Substitutions in an antibody Fv against a HicB family antitoxin

The starting design is an antibody Fv that sits mainly against a helical face of its target, a type II toxin-antitoxin system HicB family antitoxin from the Parcubacteria group. All structures and binding changes here are computed predictions, not laboratory observations.

Target: MTKLKFTTKLPVSIFKEGEYFIAHTPALDISTSGDTYDEVRKRFREVVEIFFEETVRKGTLEEVLREFGWTRVRKQWMPPVVISHEPQEVRIAIPA

Starting design: VH: QVQLQQSGPRLVRPSQTLSLTCAISGDSITNEFYYWSWIRQSPSRGLEWLGRTILLFGWGNDYAVSVKSRITVNPDTSRNQFTLQLNSVTPEDTALYYCARLSLSSKEYRYAFAYWGQGTLVTVSS VL: QSALTQPASVSGSPGQSITISCTGTSSDIGADNYVSWYQQHPDKAPKVLLYEVSKRASGVSSRFSGSKSGNTASLTISGLQAEDQADYHCSSLTNNGDIVFGGGTKLTVL

Predicted structure:
Amino acid sequence: MTKLKFTTKLPVSIFKEGEYFIAHTPALDISTSGDTYDEVRKRFREVVEIFFEETVRKGTLEEVLREFGWTRVRKQWMPPVVISHEPQEVRIAIPA
Amino acid sequence: QVQLQQSGPRLVRPSQTLSLTCAISGDSITNEFYYWSWIRQSPSRGLEWLGRTILLFGWGNDYAVSVKSRITVNPDTSRNQFTLQLNSVTPEDTALYYCARLSLSSKEYRYAFAYWGQGTLVTVSS
Amino acid sequence: QSALTQPASVSGSPGQSITISCTGTSSDIGADNYVSWYQQHPDKAPKVLLYEVSKRASGVSSRFSGSKSGNTASLTISGLQAEDQADYHCSSLTNNGDIVFGGGTKLTVL
Repeated sequence: MTKLKFTTKLPVSIFKEGEYFIAHTPALDISTSGDTYDEVRKRFREVVEIFFEETVRKGTLEEVLREFGWTRVRKQWMPPVVISHEPQEVRIAIPA
Repeated sequence: QVQLQQSGPRLVRPSQTLSLTCAISGDSITNEFYYWSWIRQSPSRGLEWLGRTILLFGWGNDYAVSVKSRITVNPDTSRNQFTLQLNSVTPEDTALYYCARLSLSSKEYRYAFAYWGQGTLVTVSS
Repeated sequence: QSALTQPASVSGSPGQSITISCTGTSSDIGADNYVSWYQQHPDKAPKVLLYEVSKRASGVSSRFSGSKSGNTASLTISGLQAEDQADYHCSSLTNNGDIVFGGGTKLTVL
């Protein structure tokens, strides 16, 4: 398979879960974890690279990206556009 | 630290289902950097890759064409293990079965099986 | 009927160098394919020696080296020793993502 390179920016949330840092992108529904903030950022880059390399190798890249709402513009893949990140107030009734 | 411990019956009758388990310690089956694989070995065929599983969303399992119609590999996150089921076995399925971990990470032995189970010799006969 | 072809056996005397070949189709083992090599002693699981064609796994002697040219990968063992007597297997990541193995090579140290 010919090596094709492109650069993309993904929306990433990084949060702490117990003693681990978690990085998640809704653009691919991919998560990874790490022991430190720097580690989880490096591991996230690697897992995304693995995702693209393996889907290209399997011949499933277009199918999977379109399922996640990616579109192709000028022969480049564009992730879904993020409109907003905002907290929402929700009222929840919990028995006492 | 990482260990793969196999279990399962060693004798299976023709037409039955061969079922083996690989328990993982020192690592998690949910790790997105590894394929969890089954490989078998016989004198006539040598090492033969059967299939693999990975829990990374959207990929599913991959199986060798030679067994694709009969094989299932199932992860079990609650027990940190994965199983091999091979249906409708014949004496040609007699082999030494291994589970193994393949790394996808460039920081490890990329696309190599660095960790293997101890092996389970399965005989298929009447 | 292994996807990768290895010689069935190779022999050498202590101190000599030997080479084991591993050949397949361009889709099974060719440009941009990942090749690994495993040593297997009797009644033992295979042990990784080399990965990514020529990189040695941790603890593997520098006497083991690997290369690839066209559709043929090679494992070279220099300074042959008695403990090197074992079966040797190559494997490759194919262009479609499957893993294939060679038929294996029995190395006899004379």

Numbering runs sequentially along each chain, and binder residues are marked VH or VL. At the start, VH Phe33, Trp59 and Leu104 cover a hydrophobic patch formed by target Val47, Ile50 and Phe51. Around it, VH Ser105 and Ser106 hydrogen-bond to target Glu46, and VH Tyr35 and Tyr111 to target Glu54. Salt bridges join VH Arg110 to target Glu53, VH Asp62 to target Lys58, and VL Asp32 to target Lys3. Each round is compared with the best design so far, called the reference.

What consequence does VH E32P have for binding? Predicted binding becomes stronger, and this design becomes the reference. In CDR-H1, VH Glu32 hydrogen-bonds to target Thr32 and rests against it and Val47. Proline keeps only the Val47 contact, while VH Phe57 newly reaches target Val64. The rigid ring may steady the loop enough to outweigh the lost hydrogen bond.

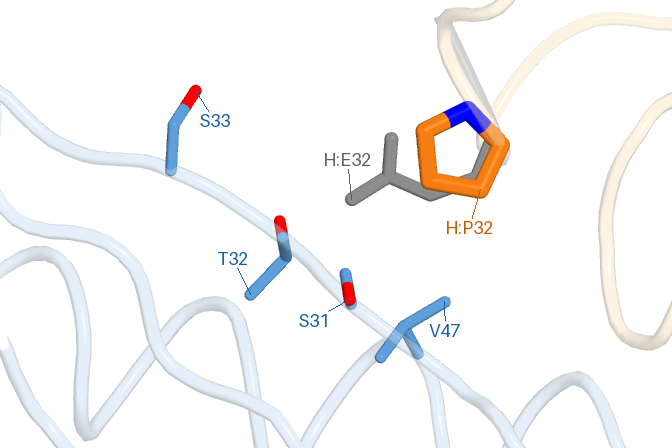
VH E32P beside target Ser31, Thr32, Ser33 and Val47, with the old side chain gray, the new one orange and target residues blue. Only one of the repeated predictions is pictured each time, with dashes for its possible hydrogen bonds; the discussion ignores those that don't recur across predictions.

Would VH R110M make the binder worse or better? Much worse, by prediction. VH Arg110 in CDR-H3 forms a salt bridge with target Glu53, which neutral methionine cannot supply. The variant cannot be placed reliably on the target, so the importance of that charge pair is an inference.

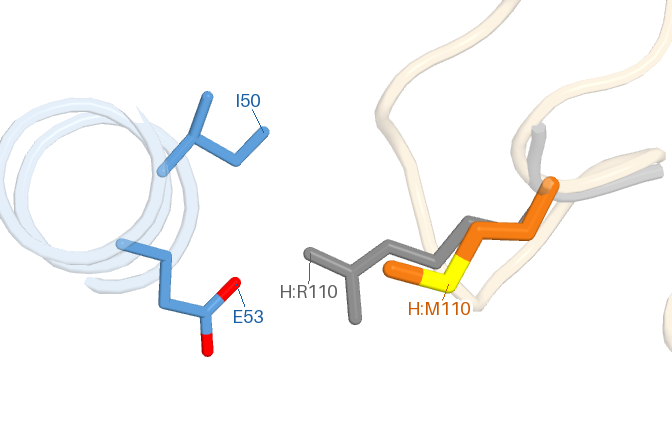
VH R110M with target Ile50 and Glu53.

Do VH F33I, L56A and F57L together strengthen the binder's hold? No, modelled binding gets weaker. VH Phe33 spans target Arg43, Glu46, Val47 and Ile50, whereas isoleucine reaches only Ile50. In CDR-H2, alanine loses the contact that VH Leu56 makes with target Phe51. VH Phe57 lies against target Phe51, Thr55, Val64 and Phe68, but leucine merely grazes Phe51. Although VH Trp59 gains contact with the patch, VH Tyr35 and Ser106 lose hydrogen bonds. The smaller side chains probably cover this surface less well, though none can be blamed alone.

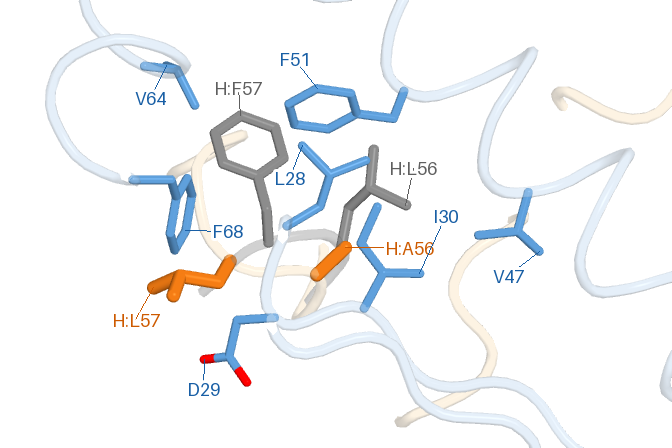
VH F57L and L56A with target residues including Ile30, Phe51, Val64 and Phe68.

Does VH S105M, combined with VL L93Y and G97E, leave binding unchanged? No, predicted binding falls sharply. In the reference, VH Ser105 hydrogen-bonds to target Glu46, while in CDR-L3 VL Leu93 leans on target Arg57 and VL Gly97 just brushes it. The variant has no dependable placement. A lost hydroxyl and crowding by larger side chains are both plausible causes.

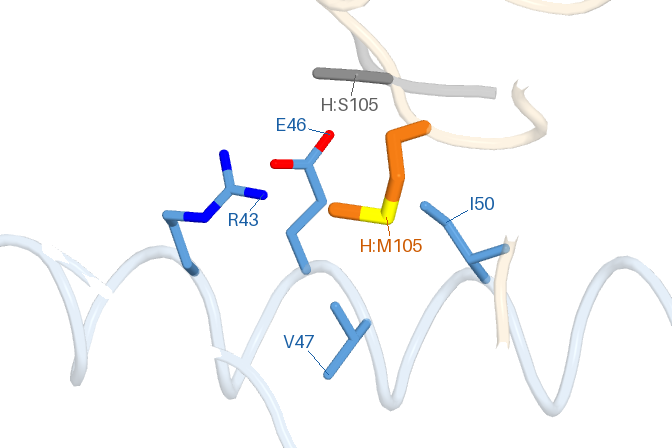
VH S105M with target Arg43, Glu46, Val47 and Ile50.

What does VH L56I do to binding? Computed binding becomes weaker. Leucine sits against target Phe51, but isoleucine only skims target Ile30. VH Phe57 also loses target Val64, and VH Tyr35 loses its hydrogen bond to target Lys58, although VH Arg52 is no longer near that like charge. The swap preserves size and hydrophobicity, so branching next to the backbone is the likely difficulty.

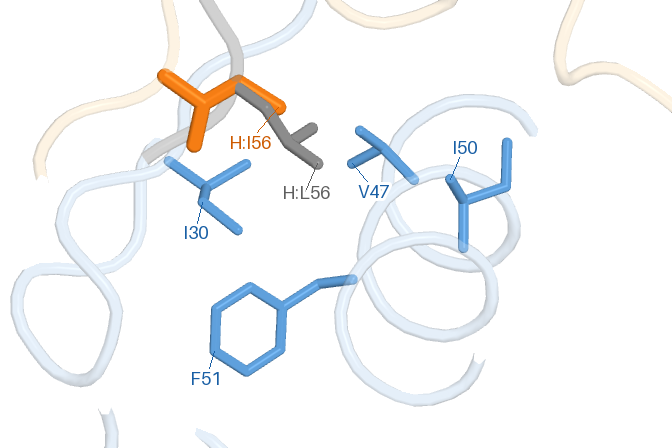
VH L56I with target Ile30, Val47, Ile50 and Phe51.

Would VH K107E and Y111R with VL N95D make a worse binder or a better one? The prediction is far worse, with no trustworthy pose. VH Lys107 lies near the like charge of target Arg43, and VL Asn95 grazes target Arg57, so acidic replacements look reasonable. However, replacing VH Tyr111 removes a hydroxyl bonded to target Glu54 and may put positive charge near target Arg57. That could outweigh any benefit, but this round cannot separate the effects.

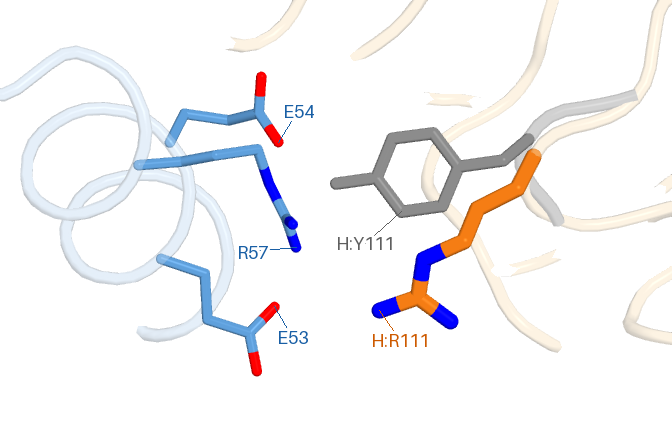
VH Y111R, laid onto the earlier design's pose, with target Glu53, Glu54 and Arg57.

Does VH L104I strengthen the hold on the target? No, binding is expected to get much weaker. VH Leu104 in CDR-H3 nestles against target Ile50 and Glu54, a helical turn apart, and with isoleucine the complex is no longer modelled with confidence. This suggests that the site needs leucine's shape as well as its hydrophobicity.

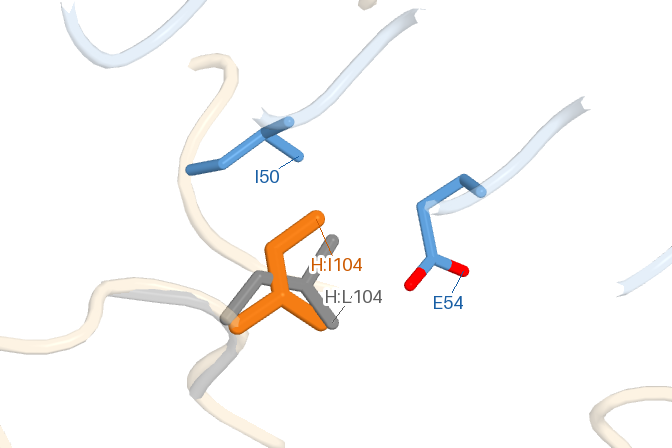
VH L104I with target Ile50 and Glu54.

Is binding unchanged by VH F33W and F57T with VL A31V? No, it drops steeply in the prediction. Tryptophan at VH 33 retains target Arg43 and Ile50 but loses Glu46 and Val47. Threonine at VH 57 retains target Phe51 and Phe68 but loses Thr55 and Val64. The faint touch of VL Ala31 on target Met1 disappears, as does the bond from VH Tyr35 to target Lys58. Together with the earlier changes to these phenylalanines, this hints that both already fit well.

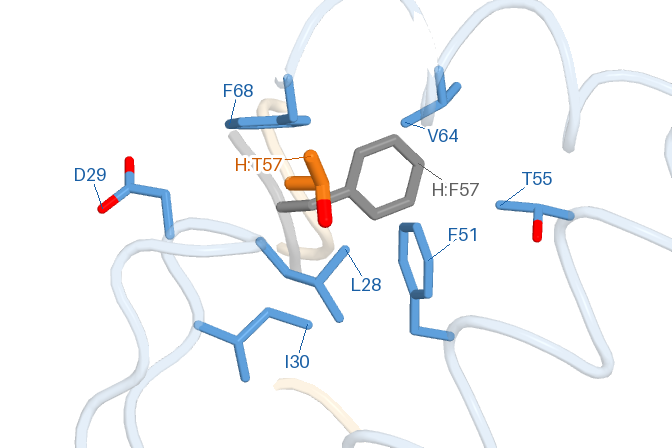
VH F57T with target residues including Phe51, Thr55, Val64 and Phe68.

What consequence does VH Y111N have? Predicted binding becomes much weaker. VH Tyr111 in CDR-H3 hydrogen-bonds to target Glu54, and asparagine is probably too short to stand in for it. The variant's pose is too uncertain to confirm this, but the single substitution shows that the tyrosine matters to the prediction.

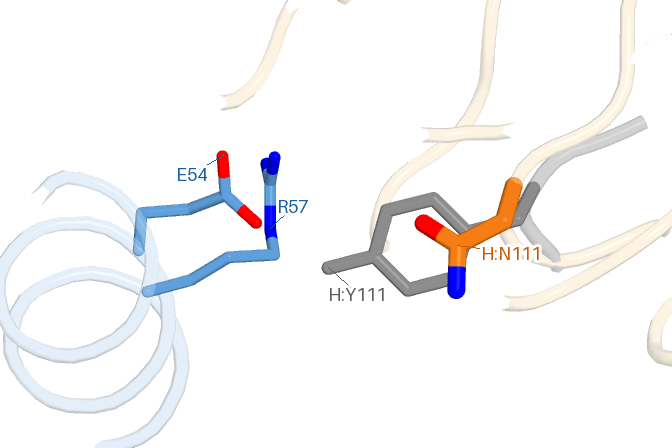
VH Y111N with target Glu54 and Arg57.

Would VH S105Y help or harm binding? It is predicted to harm it greatly. Tyrosine lies against target Glu46 without making serine's hydrogen bond. VH Tyr111 also loses its bond to target Glu54, although VH Leu56 gains target Ile50. As with methionine earlier, a bulky residue seems ill suited to this CDR-H3 position.

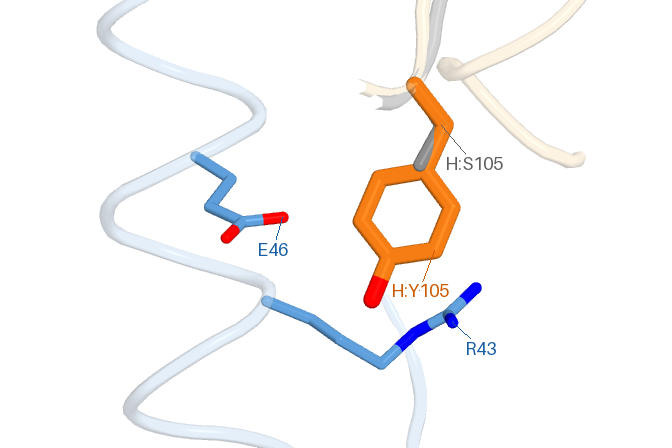
VH S105Y with target Arg43 and Glu46.

Do VH P32E, E108R and A114G tighten the binder's grip? No, computed binding gets far weaker. Where proline meets only target Val47, the restored glutamate adds a hydrogen bond to target Thr32 and a salt bridge to Arg43. Meanwhile VH Phe57 trades target Val64 and Phe68 for Glu54. VH positions 108 and 114 make no stable contact before or after, though they could affect the shape of CDR-H3. Extra polar contacts do not guarantee a better design.

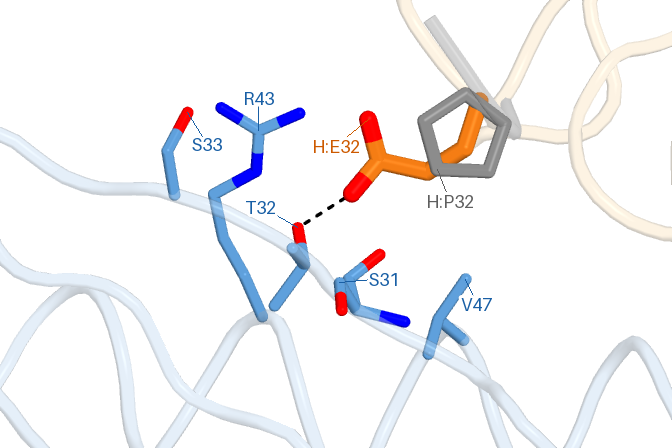
VH P32E with target Ser31, Thr32, Ser33, Arg43 and Val47.

Does VH G60T leave binding as it is? No, predicted binding goes up, and G60T joins E32P in the reference. VH Gly60 in CDR-H2 has no lasting contact with the target, and threonine only brushes target Lys58. So light a touch hardly explains the gain, which might instead come from a less flexible backbone.

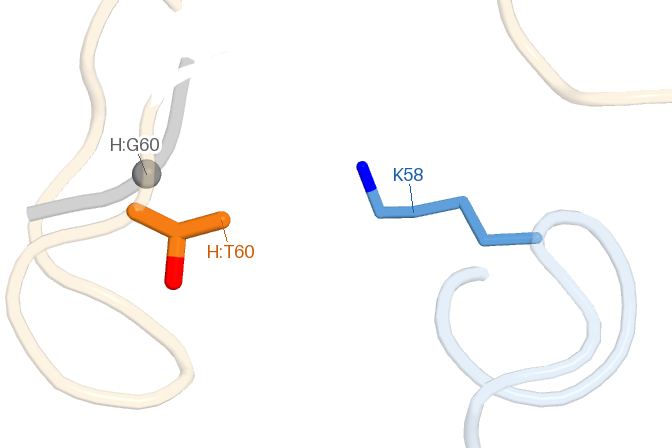
VH G60T with target Lys58.

How do VH P32Q and E108S with VL N95S affect binding? Modelled binding becomes weaker. Glutamine keeps proline's contact with target Val47 and adds hydrogen bonds to the target strand, at Thr32 and the backbone of Ser31. VH Leu56 gains target Ile50, VH 108 stays out of contact, and VL 95 still grazes target Arg57. These contacts do not explain the loss, but it fits a preference for proline at VH 32.

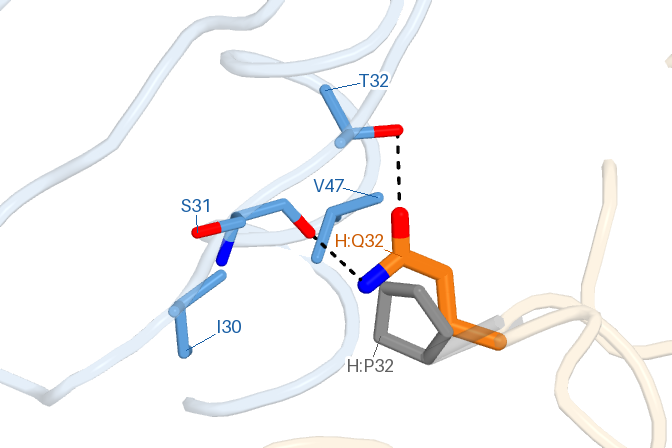
VH P32Q with target Ile30, Ser31, Thr32 and Val47.

Would VH W59F make this binder worse or better? Worse, according to the prediction. VH Trp59 touches the hydrophobic patch in the starting design, but it has no persistent target contact in the current reference, and neither does phenylalanine. The contacts offer no explanation.

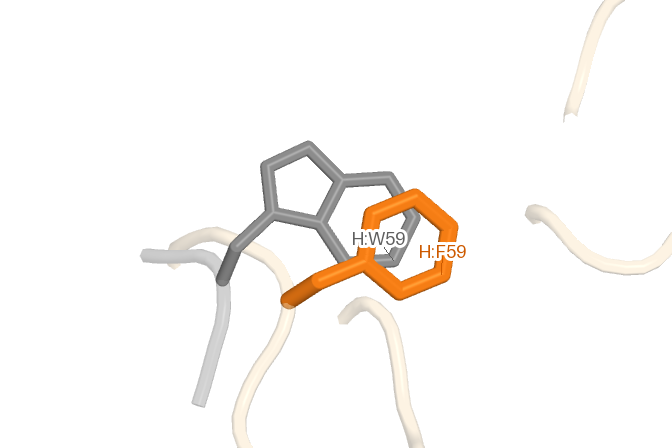
VH W59F, with no target residue close enough to draw.

Does VH W59F combined with VH L55K and VL N33D strengthen binding? No, predicted binding stays roughly where it is, and the reference is kept. None of these positions engages the target steadily, before or after. Since W59F alone is unfavorable, one or both of its companions appear to offset it indirectly.

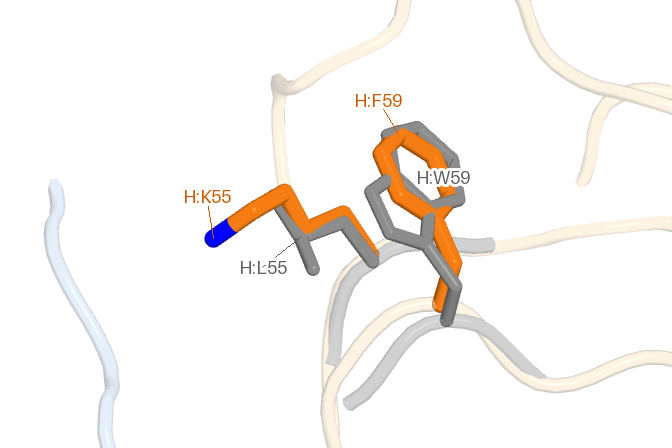
VH L55K and W59F, with no target residue near enough to show.

Does VL D32Y leave binding unchanged? No, computed binding goes down. In the current reference, VL Asp32 in CDR-L1 forms a salt bridge with target Arg57, which tyrosine scarcely touches. A negative charge seems more useful here than an aromatic ring.

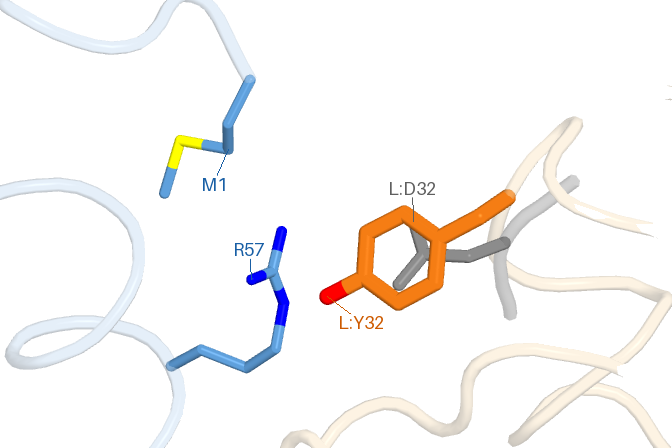
VL D32Y with target Met1 and Arg57.

What consequence does VH L56I have now that VH Thr60 is present? Predicted binding becomes much weaker. Leucine here spans target Ile30 on the strand and Phe51 on the helix, while isoleucine lies wholly on the helix, against Val47, Ile50 and Phe51. Isoleucine fares worse in both backgrounds despite different contacts, which suggests that its shape suits this loop poorly.

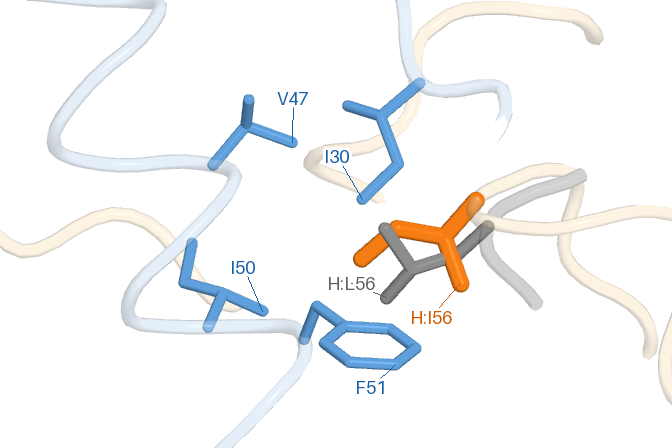
VH L56I with target Ile30, Val47, Ile50 and Phe51.

Would VH I54S, L55K and W59F together make the binder worse or better? Better, by prediction, and all three enter the reference. None of these CDR-H2 positions holds a stable target contact before or after, but neighboring VH Leu56 gains target Val47 and Ile50. The loop may settle differently against the patch. I54S is a tempting explanation, yet it is never tested alone, and the earlier round with L55K and W59F also carries VL N33D.

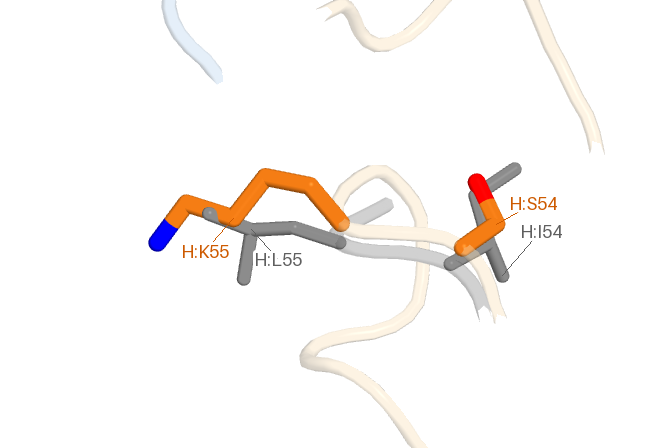
VH I54S and L55K, with no target residue close enough to draw.

This reference is the best design overall, and it is predicted to bind far better than the start, with a confidently modelled interface. It carries VH E32P, I54S, L55K, W59F and G60T, and VL is unchanged.

Final design: VH: QVQLQQSGPRLVRPSQTLSLTCAISGDSITNPFYYWSWIRQSPSRGLEWLGRTSKLFGFTNDYAVSVKSRITVNPDTSRNQFTLQLNSVTPEDTALYYCARLSLSSKEYRYAFAYWGQGTLVTVSS VL: QSALTQPASVSGSPGQSITISCTGTSSDIGADNYVSWYQQHPDKAPKVLLYEVSKRASGVSSRFSGSKSGNTASLTISGLQAEDQADYHCSSLTNNGDIVFGGGTKLTVL

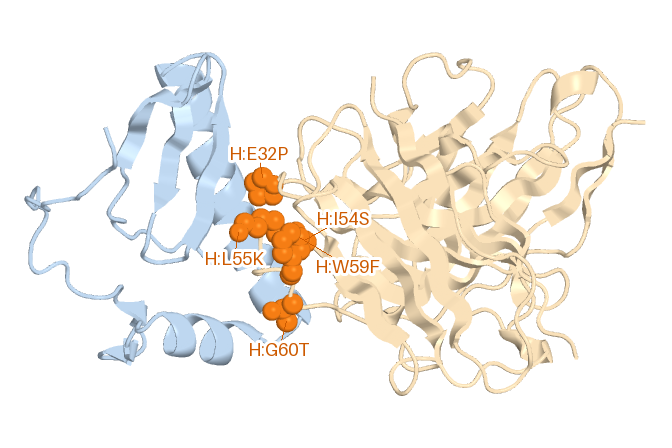
The whole final complex, with the target pale blue, the binder pale orange and side chains that differ from the start as orange spheres.

The predictions favor a binder that covers target Val47, Ile50 and Phe51 with closely fitting hydrophobic side chains: phenylalanine at VH 33 and 57, and leucine at VH 56 and 104. Single substitutions support the leucines, while the evidence for the phenylalanines comes only from combinations. Around this center, the favored design pairs VH Ser105 and Ser106 with target Glu46, VH Arg110 with target Glu53, and VH Tyr35 and Tyr111 with target Glu54. Acidic VL Asp32 and VH Asp62 meet target Arg57 and Lys58, respectively.

The predicted gains come from beside these contacts, through proline at VH 32, threonine at VH 60 and the combined change at VH 54, 55 and 59. The predictions argue against swapping the contact leucines for isoleucine, enlarging VH Ser105, shortening VH Tyr111, removing the charges that face target Glu53 and Arg57, or giving up VH Pro32 for the sake of more hydrogen bonds.